# Swapping side chains on a minibinder for a Pseudomonas veronii glyoxalase superfamily protein

The target is a glyoxalase superfamily protein from Pseudomonas veronii: MTTIETLKSQAKRLRTHLSANNIPLSHSQTLEAVAVMHGHRDWNTVSAMSKVAALQQEREPLMVYVTPDTSADELRGDVENLLRRAPMVIRFRLDTRITFEQARFARSVATEVEHVGVKVEFDSPL

The starting minibinder is: REYYYKKAGLDKKDAAEFERLVDALKKDPSEETFKAFEAFVDKVEKKGGNKNLLYILYAMGLS

Every structure and outcome here is a computer prediction, untested by experiment.

## Phe34Gln/Glu38Asn

The binder's Phe34 rests against target Phe100 and Arg104, and its Glu38 against Phe100. What happens with glutamine and asparagine instead? Computed binding stays about level with the baseline, the best design so far. Gln34 keeps both partners while Asn38 only grazes Phe100, so an aromatic ring seems optional at 34.

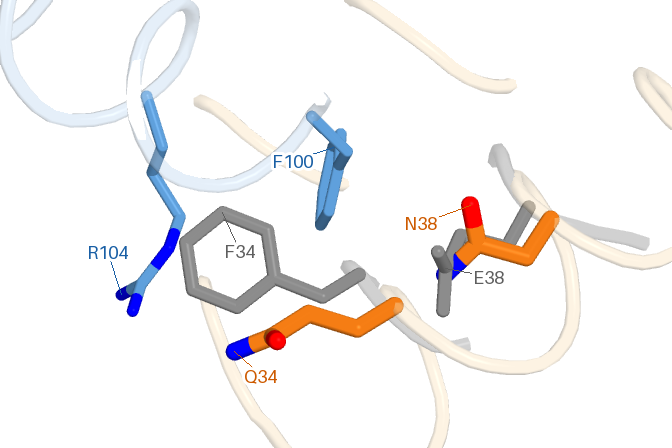
Phe34Gln/Glu38Asn beside target Phe100 and Arg104, with old side chains gray, new ones orange and target residues blue. Throughout, dashed lines are the polar contacts of just the one model drawn; only those that persist from model to model count as bonds in the text.

## Tyr4Phe/Phe34Leu/Tyr58Phe/Met60Tyr

On the target, Tyr4 hydrogen-bonds to Ser124 and touches Pro125 and Leu126; Phe34 and Tyr58 share Phe100 and Arg104; Tyr58 also reaches Ala103 and Arg107; and Met60 meets Phe122 and Pro125. How does swapping all four go? The variant is expected to be a weaker binder, with no reliable docking position. Lost hydroxyls or extra bulk at 60 could be responsible.

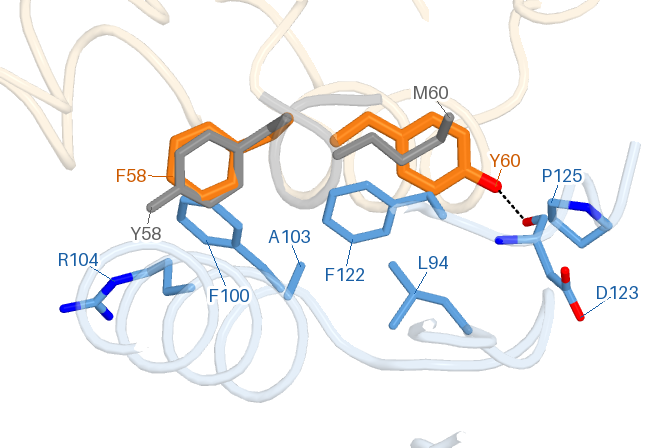
Met60Tyr and Tyr58Phe near target Phe100, Arg104 and Phe122.

## Met60Phe

What if only Met60, lying against target Phe122 and Pro125, becomes phenylalanine? Computed binding drops sharply, and the binder's placement becomes uncertain. Methionine can bend to fit its surroundings, so a rigid ring may fit poorly here, which could also apply to the earlier tyrosine.

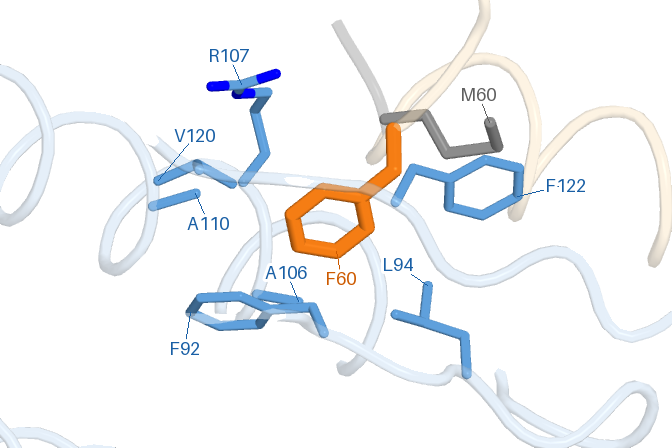
Met60Phe among target Leu94, Arg107 and Phe122.

## Lys7Asn/Leu53Tyr

The binder's Lys7 touches target Leu126, and its Leu53 touches Pro125. What do asparagine and tyrosine do here? Predicted binding hardly moves. Tyr53 picks up Leu126 as Asn7 lets go, while binder Tyr4 and Met60 lose Pro125. The gains and losses may cancel.

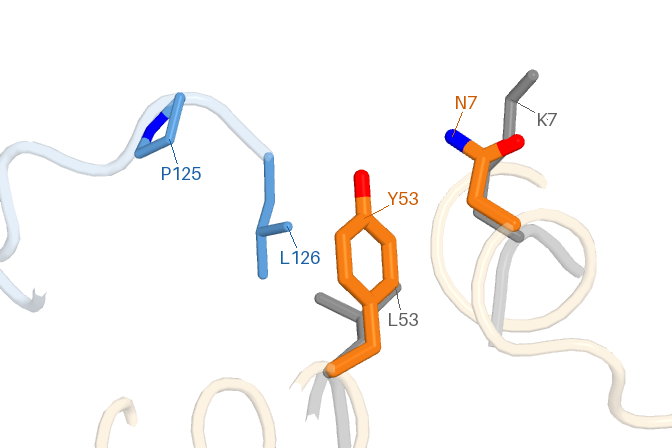
Leu53Tyr and Lys7Asn by target Pro125 and Leu126.

## Ile56His/Tyr58Gln

Ile56 nestles against target Thr96, Ile98 and Pro125, while Tyr58 spans Phe100, Ala103, Arg104 and Arg107. What comes of making both more polar? A much weaker binder is expected, without a dependable pose. Either swap could spoil a largely nonpolar fit.

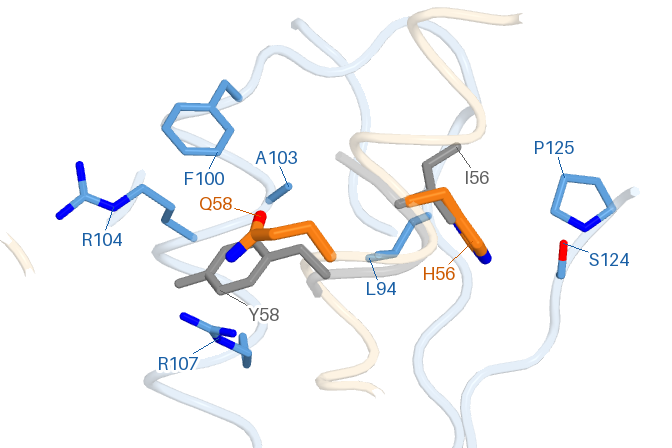
Ile56His/Tyr58Gln with target Leu94, Phe100, Arg107 and Pro125.

## Phe34Leu/Leu62Ile

Phe34 contacts target Phe100 and Arg104, whereas the binder's Leu62 has no lasting partner. How do leucine and isoleucine compare? Computed binding is essentially unchanged. Leu34 holds the same partners and Ile62 gains none, again suggesting that 34 can do without a ring.

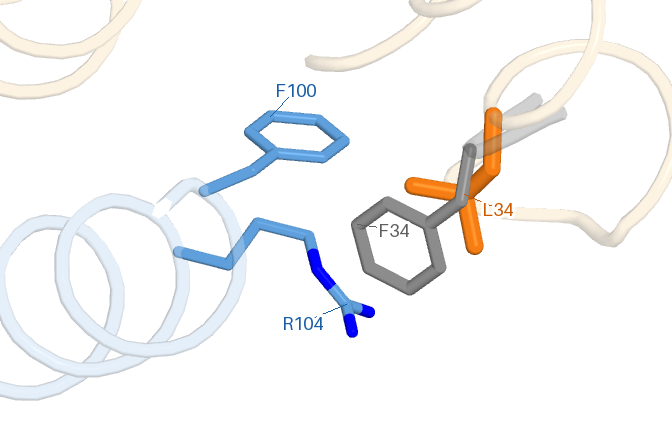
Phe34Leu next to target Phe100 and Arg104.

## Tyr55Trp

The binder's Tyr55 lies against target Thr99 and Phe100. What does a larger aromatic do? Predicted binding falls steeply, and no trustworthy pose emerges. Tryptophan's double ring may not fit, or tyrosine's hydroxyl may matter.

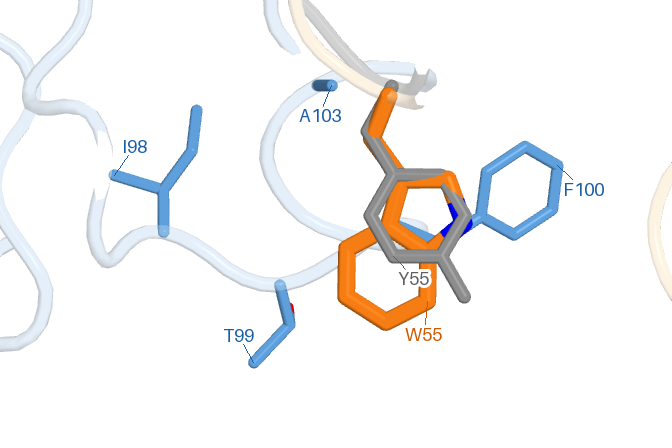
Tyr55Trp near target Ile98, Thr99 and Phe100.

## Gly61Ala

Gly61, in the loop after the binder's fourth helix, just brushes target Arg107. What difference does a methyl group make? The variant is expected to be a far weaker binder, and its docking is uncertain. So faint a contact does not explain this, but glycine allows backbone angles that alanine disfavors, and the helix end may need them.

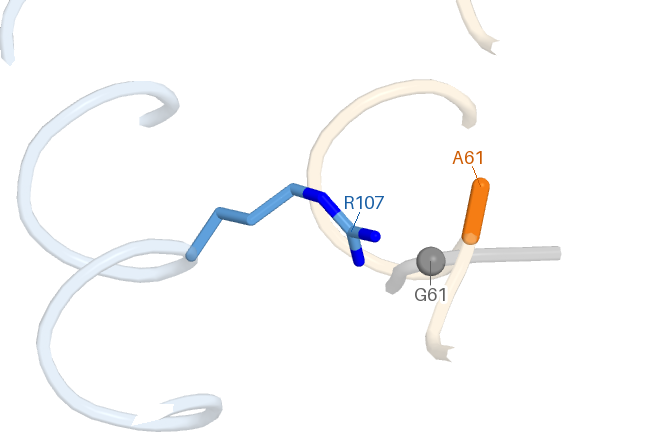
Gly61Ala beside target Arg107.

## Glu38Asp/Leu53Tyr/Tyr58Ile/Gly61Asn

Glu38 touches target Phe100, Leu53 touches Pro125, Tyr58 covers the stretch from Phe100 to Arg107, and Gly61 skims Arg107. Where do these four swaps lead? Computed binding goes down a long way, leaving no credible pose. Tyr53 was tolerated earlier, so positions 58 and 61 are likelier suspects, though neither is isolated.

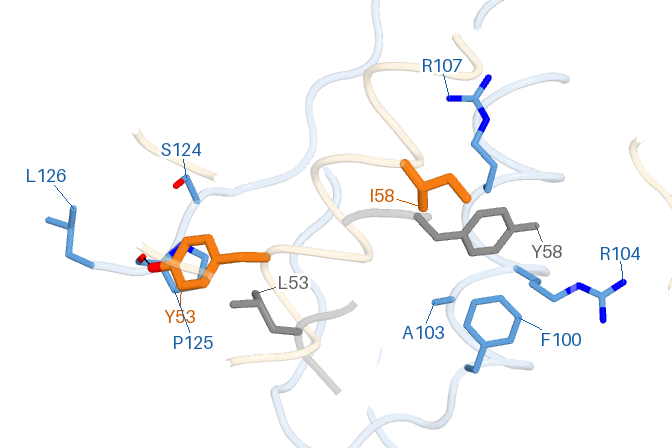
Tyr58Ile and Leu53Tyr with target Phe100, Arg107, Pro125 and Leu126.

## Phe34Ile

What about isoleucine alone in place of Phe34, against target Phe100 and Arg104? Computed binding goes up, and this variant becomes the baseline. Ile34 keeps the same partners, so the contacts do not explain the gain. Since the leucine and glutamine variants made little difference, branching close to the backbone may give a snugger fit.

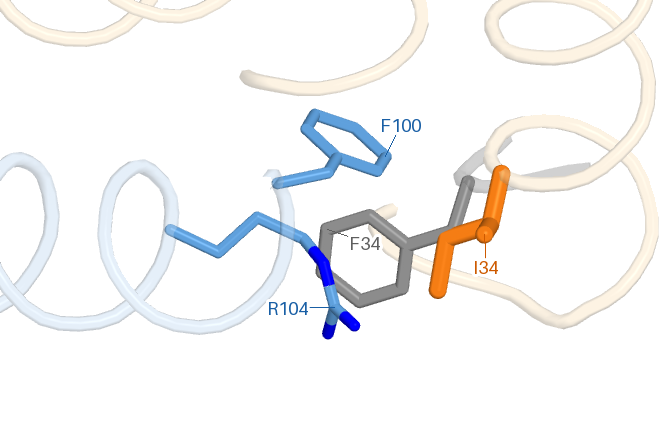
Phe34Ile next to target Phe100 and Arg104.

## Tyr55Leu/Tyr58Gly

The binder's Tyr55 and Tyr58 both meet target Phe100, with Tyr55 also touching Thr99 and Tyr58 extending to Arg107. What follows from removing both rings? A far weaker binder is predicted, with no clear placement. Much packing surface disappears, and glycine may also loosen the helix.

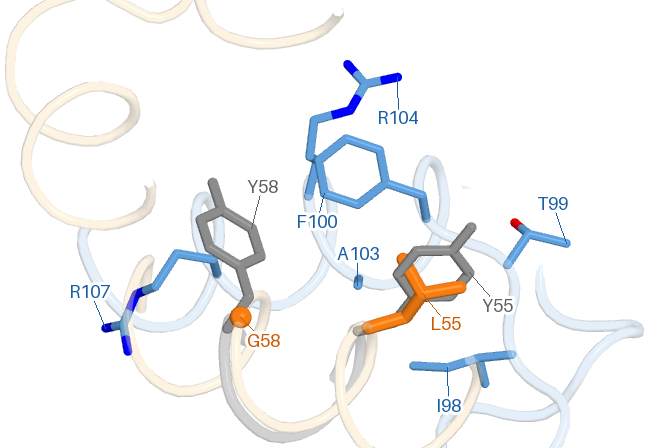
Tyr55Leu/Tyr58Gly, overlaid on the baseline's pose, near target Thr99, Phe100 and Arg107.

## Glu38Asn/Tyr55Met/Tyr58Leu/Ala59Val

Glu38, Tyr55 and Tyr58 surround target Phe100, while Ala59 sits against Ala103 and hydrogen-bonds to Arg107 through its backbone. How does this set fare? Predicted binding plunges, and the pose is unreliable. Methionine and leucine may be poor stand-ins for the rings, and valine may crowd a spot sized for alanine.

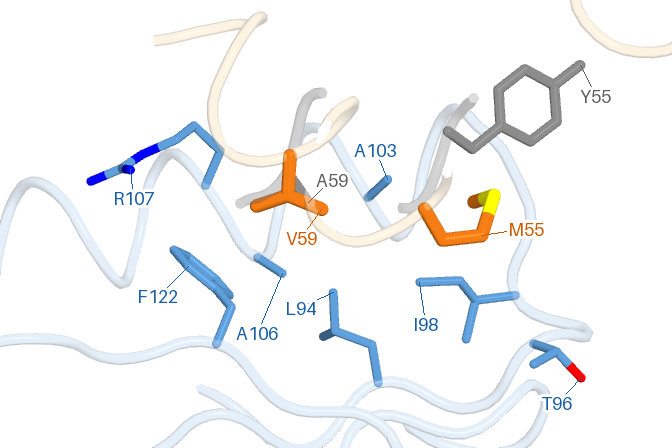
Ala59Val and Tyr55Met near target Ile98, Ala103 and Arg107.

## Asp11Ser

Asp11 lies in a binder loop and makes no persistent target contact. What does trading its charge for serine's hydroxyl do? Computed binding holds about steady. Ser11 also stays clear of the target, which probably explains the indifference.

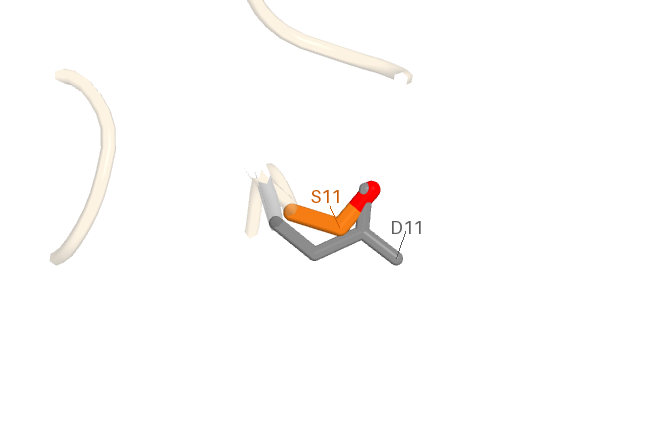
Asp11Ser, with no target residue close enough to show.

## Lys7Gly/Tyr58Ser

Lys7 touches target Leu126, and Tyr58 lies across Phe100, Ala103, Arg104 and Arg107. What if both shrink? The variant is expected to bind much more weakly and finds no convincing pose. An earlier variant tolerated losing Lys7, which points toward Tyr58, although glycine could also unsettle the first helix.

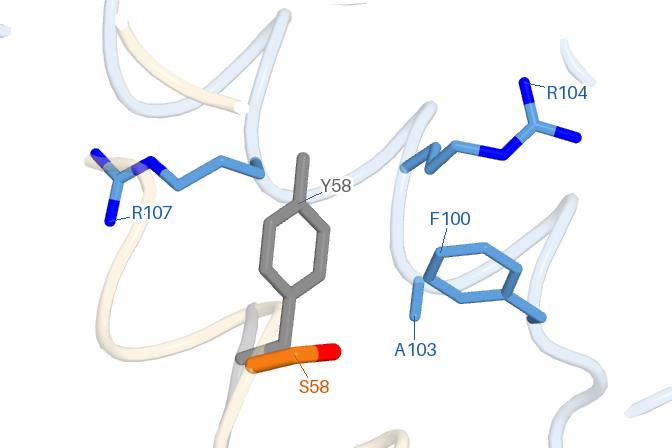
Tyr58Ser, overlaid on the baseline's pose, by target Phe100, Ala103, Arg104 and Arg107.

## Lys26Tyr/Thr33Asn/Asn50Val/Leu53Tyr

Of these binder residues, only Leu53 regularly touches the target, at Pro125. What do the four swaps do together? A stronger binder is expected, and all four carry forward. Tyr26 reaches target Arg107, and Tyr53 and binder Leu57 meet Leu126, while Asn33 and Val50 make no steady contact. Binder Tyr4 and Met60 lose Pro125. The new packing may help, but no single swap can take the credit.

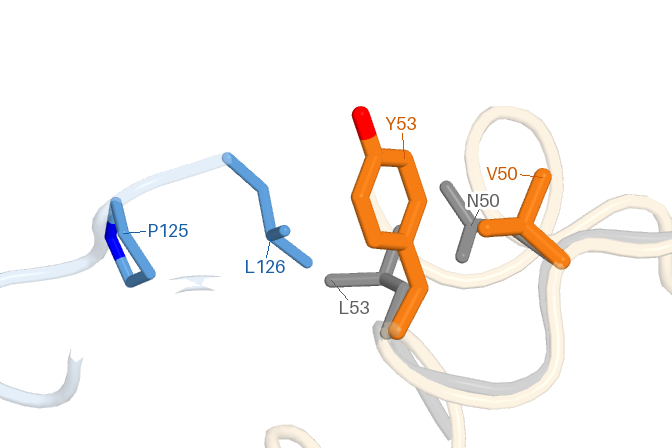
Leu53Tyr and Asn50Val near target Pro125 and Leu126.

## Arg1Lys/Tyr26Arg/Tyr53Leu/Leu62Ile

Tyr26 now leans on target Arg107 and Tyr53 on Leu126, while binder Arg1 and Leu62 have no regular partners. What is the effect of swapping these four? Computed binding goes down heavily, and the docking becomes doubtful. Arg26 might repel target Arg107, and Leu53 may give up Leu126. Earlier baselines had both Leu53 and a positive residue at 26, though, so this is a partial explanation at best.

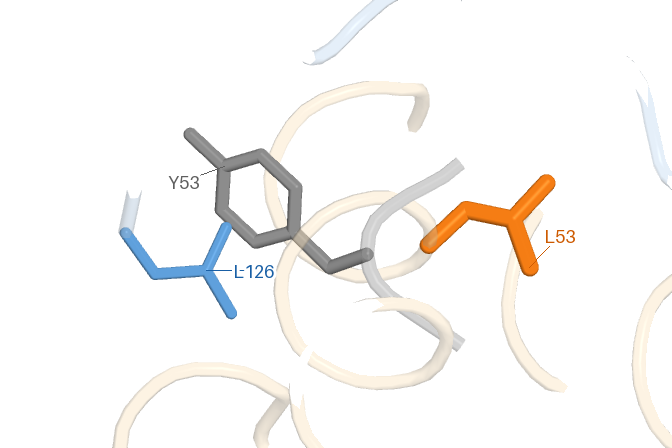
Tyr53Leu, overlaid on the baseline's pose, beside target Leu126.

## Val41Ala/Lys43Arg/Leu57Tyr/Leu62Ile

The binder's Leu57 touches target Leu126; its Val41, Lys43 and Leu62 make no stable target contact. How does this combination do? Predicted binding rises, making it the new baseline. Tyr57 keeps Leu126, and the other three still lack partners. Binder Asn52 gains a hydrogen bond to the backbone of target Thr96, while Ile56 loses Pro125 and Tyr58 loses Ala103. The helix may be seated better, though which swap does this is unclear.

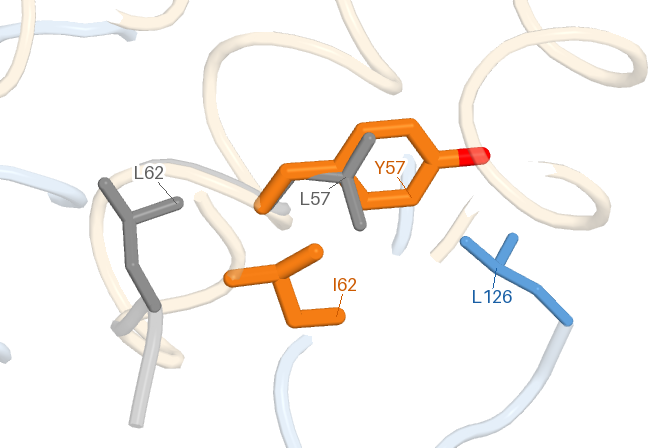
Leu57Tyr and Leu62Ile with target Leu126.

## Arg1Ser/Lys12Pro

Neither Arg1, at the binder's tip, nor Lys12, in its second helix, holds on to the target. What do serine and proline bring? The variant is expected to be a stronger binder, and both swaps stay. Neither new residue makes a steady contact, so the interface offers no explanation. Proline may steady the start of its helix, or the reduced positive charge may help.

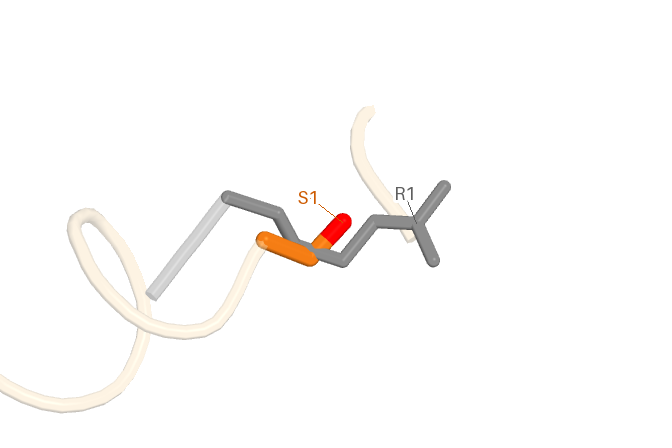
Arg1Ser, with no target residue near enough to draw.

## What this target wants

That last variant is the best overall, with a confidently modelled interface and far stronger predicted binding than the starting design: SEYYYKKAGLDPKDAAEFERLVDALYKDPSEENIKAFEAFADRVEKKGGVKNYLYIYYAMGIS

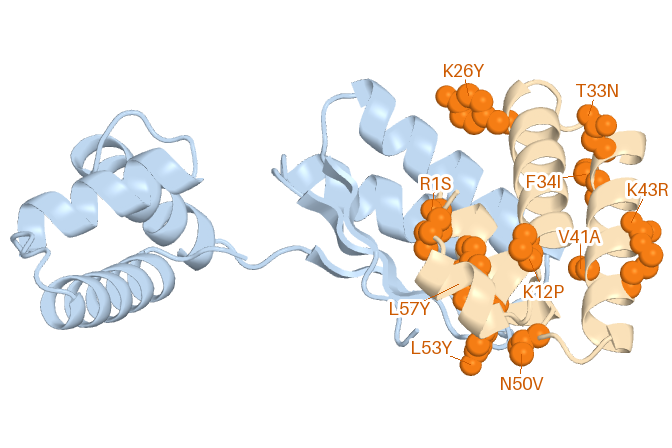
The final complex, with the target pale blue, the binder pale orange and side chains that differ from the start as orange spheres.

The predictions favor a nonpolar and aromatic cradle for target Phe100, formed by binder Leu25, Ile34, Phe37, Glu38, Tyr55 and Tyr58. Position 34 is forgiving, with isoleucine the best tried. Both tyrosines look worth keeping: every variant that replaced either lost predicted binding, although Tyr58 was never swapped alone.

The binder's fourth helix carries most of the interface. Asn52 offers a polar side chain to the backbone of target Thr96 and Ile98, and hydrophobic Ile56 fits against Leu94, Thr96, Ile98 and Leu126. Small Ala59 sits on target Ala103 with its backbone bonded to Arg107, and flexible Met60 meets Phe122. Tyrosines at 53 and 57 cover target Leu126, though both arrived alongside other swaps. The earlier contacts from binder Tyr4, Lys7 and Tyr26 are not evident in the final model.

The predictions argue most clearly against added bulk along this helix and just past its end: tryptophan at 55, a ring at 60, or even alanine in place of Gly61. They favor keeping that close fit and varying the residues around it.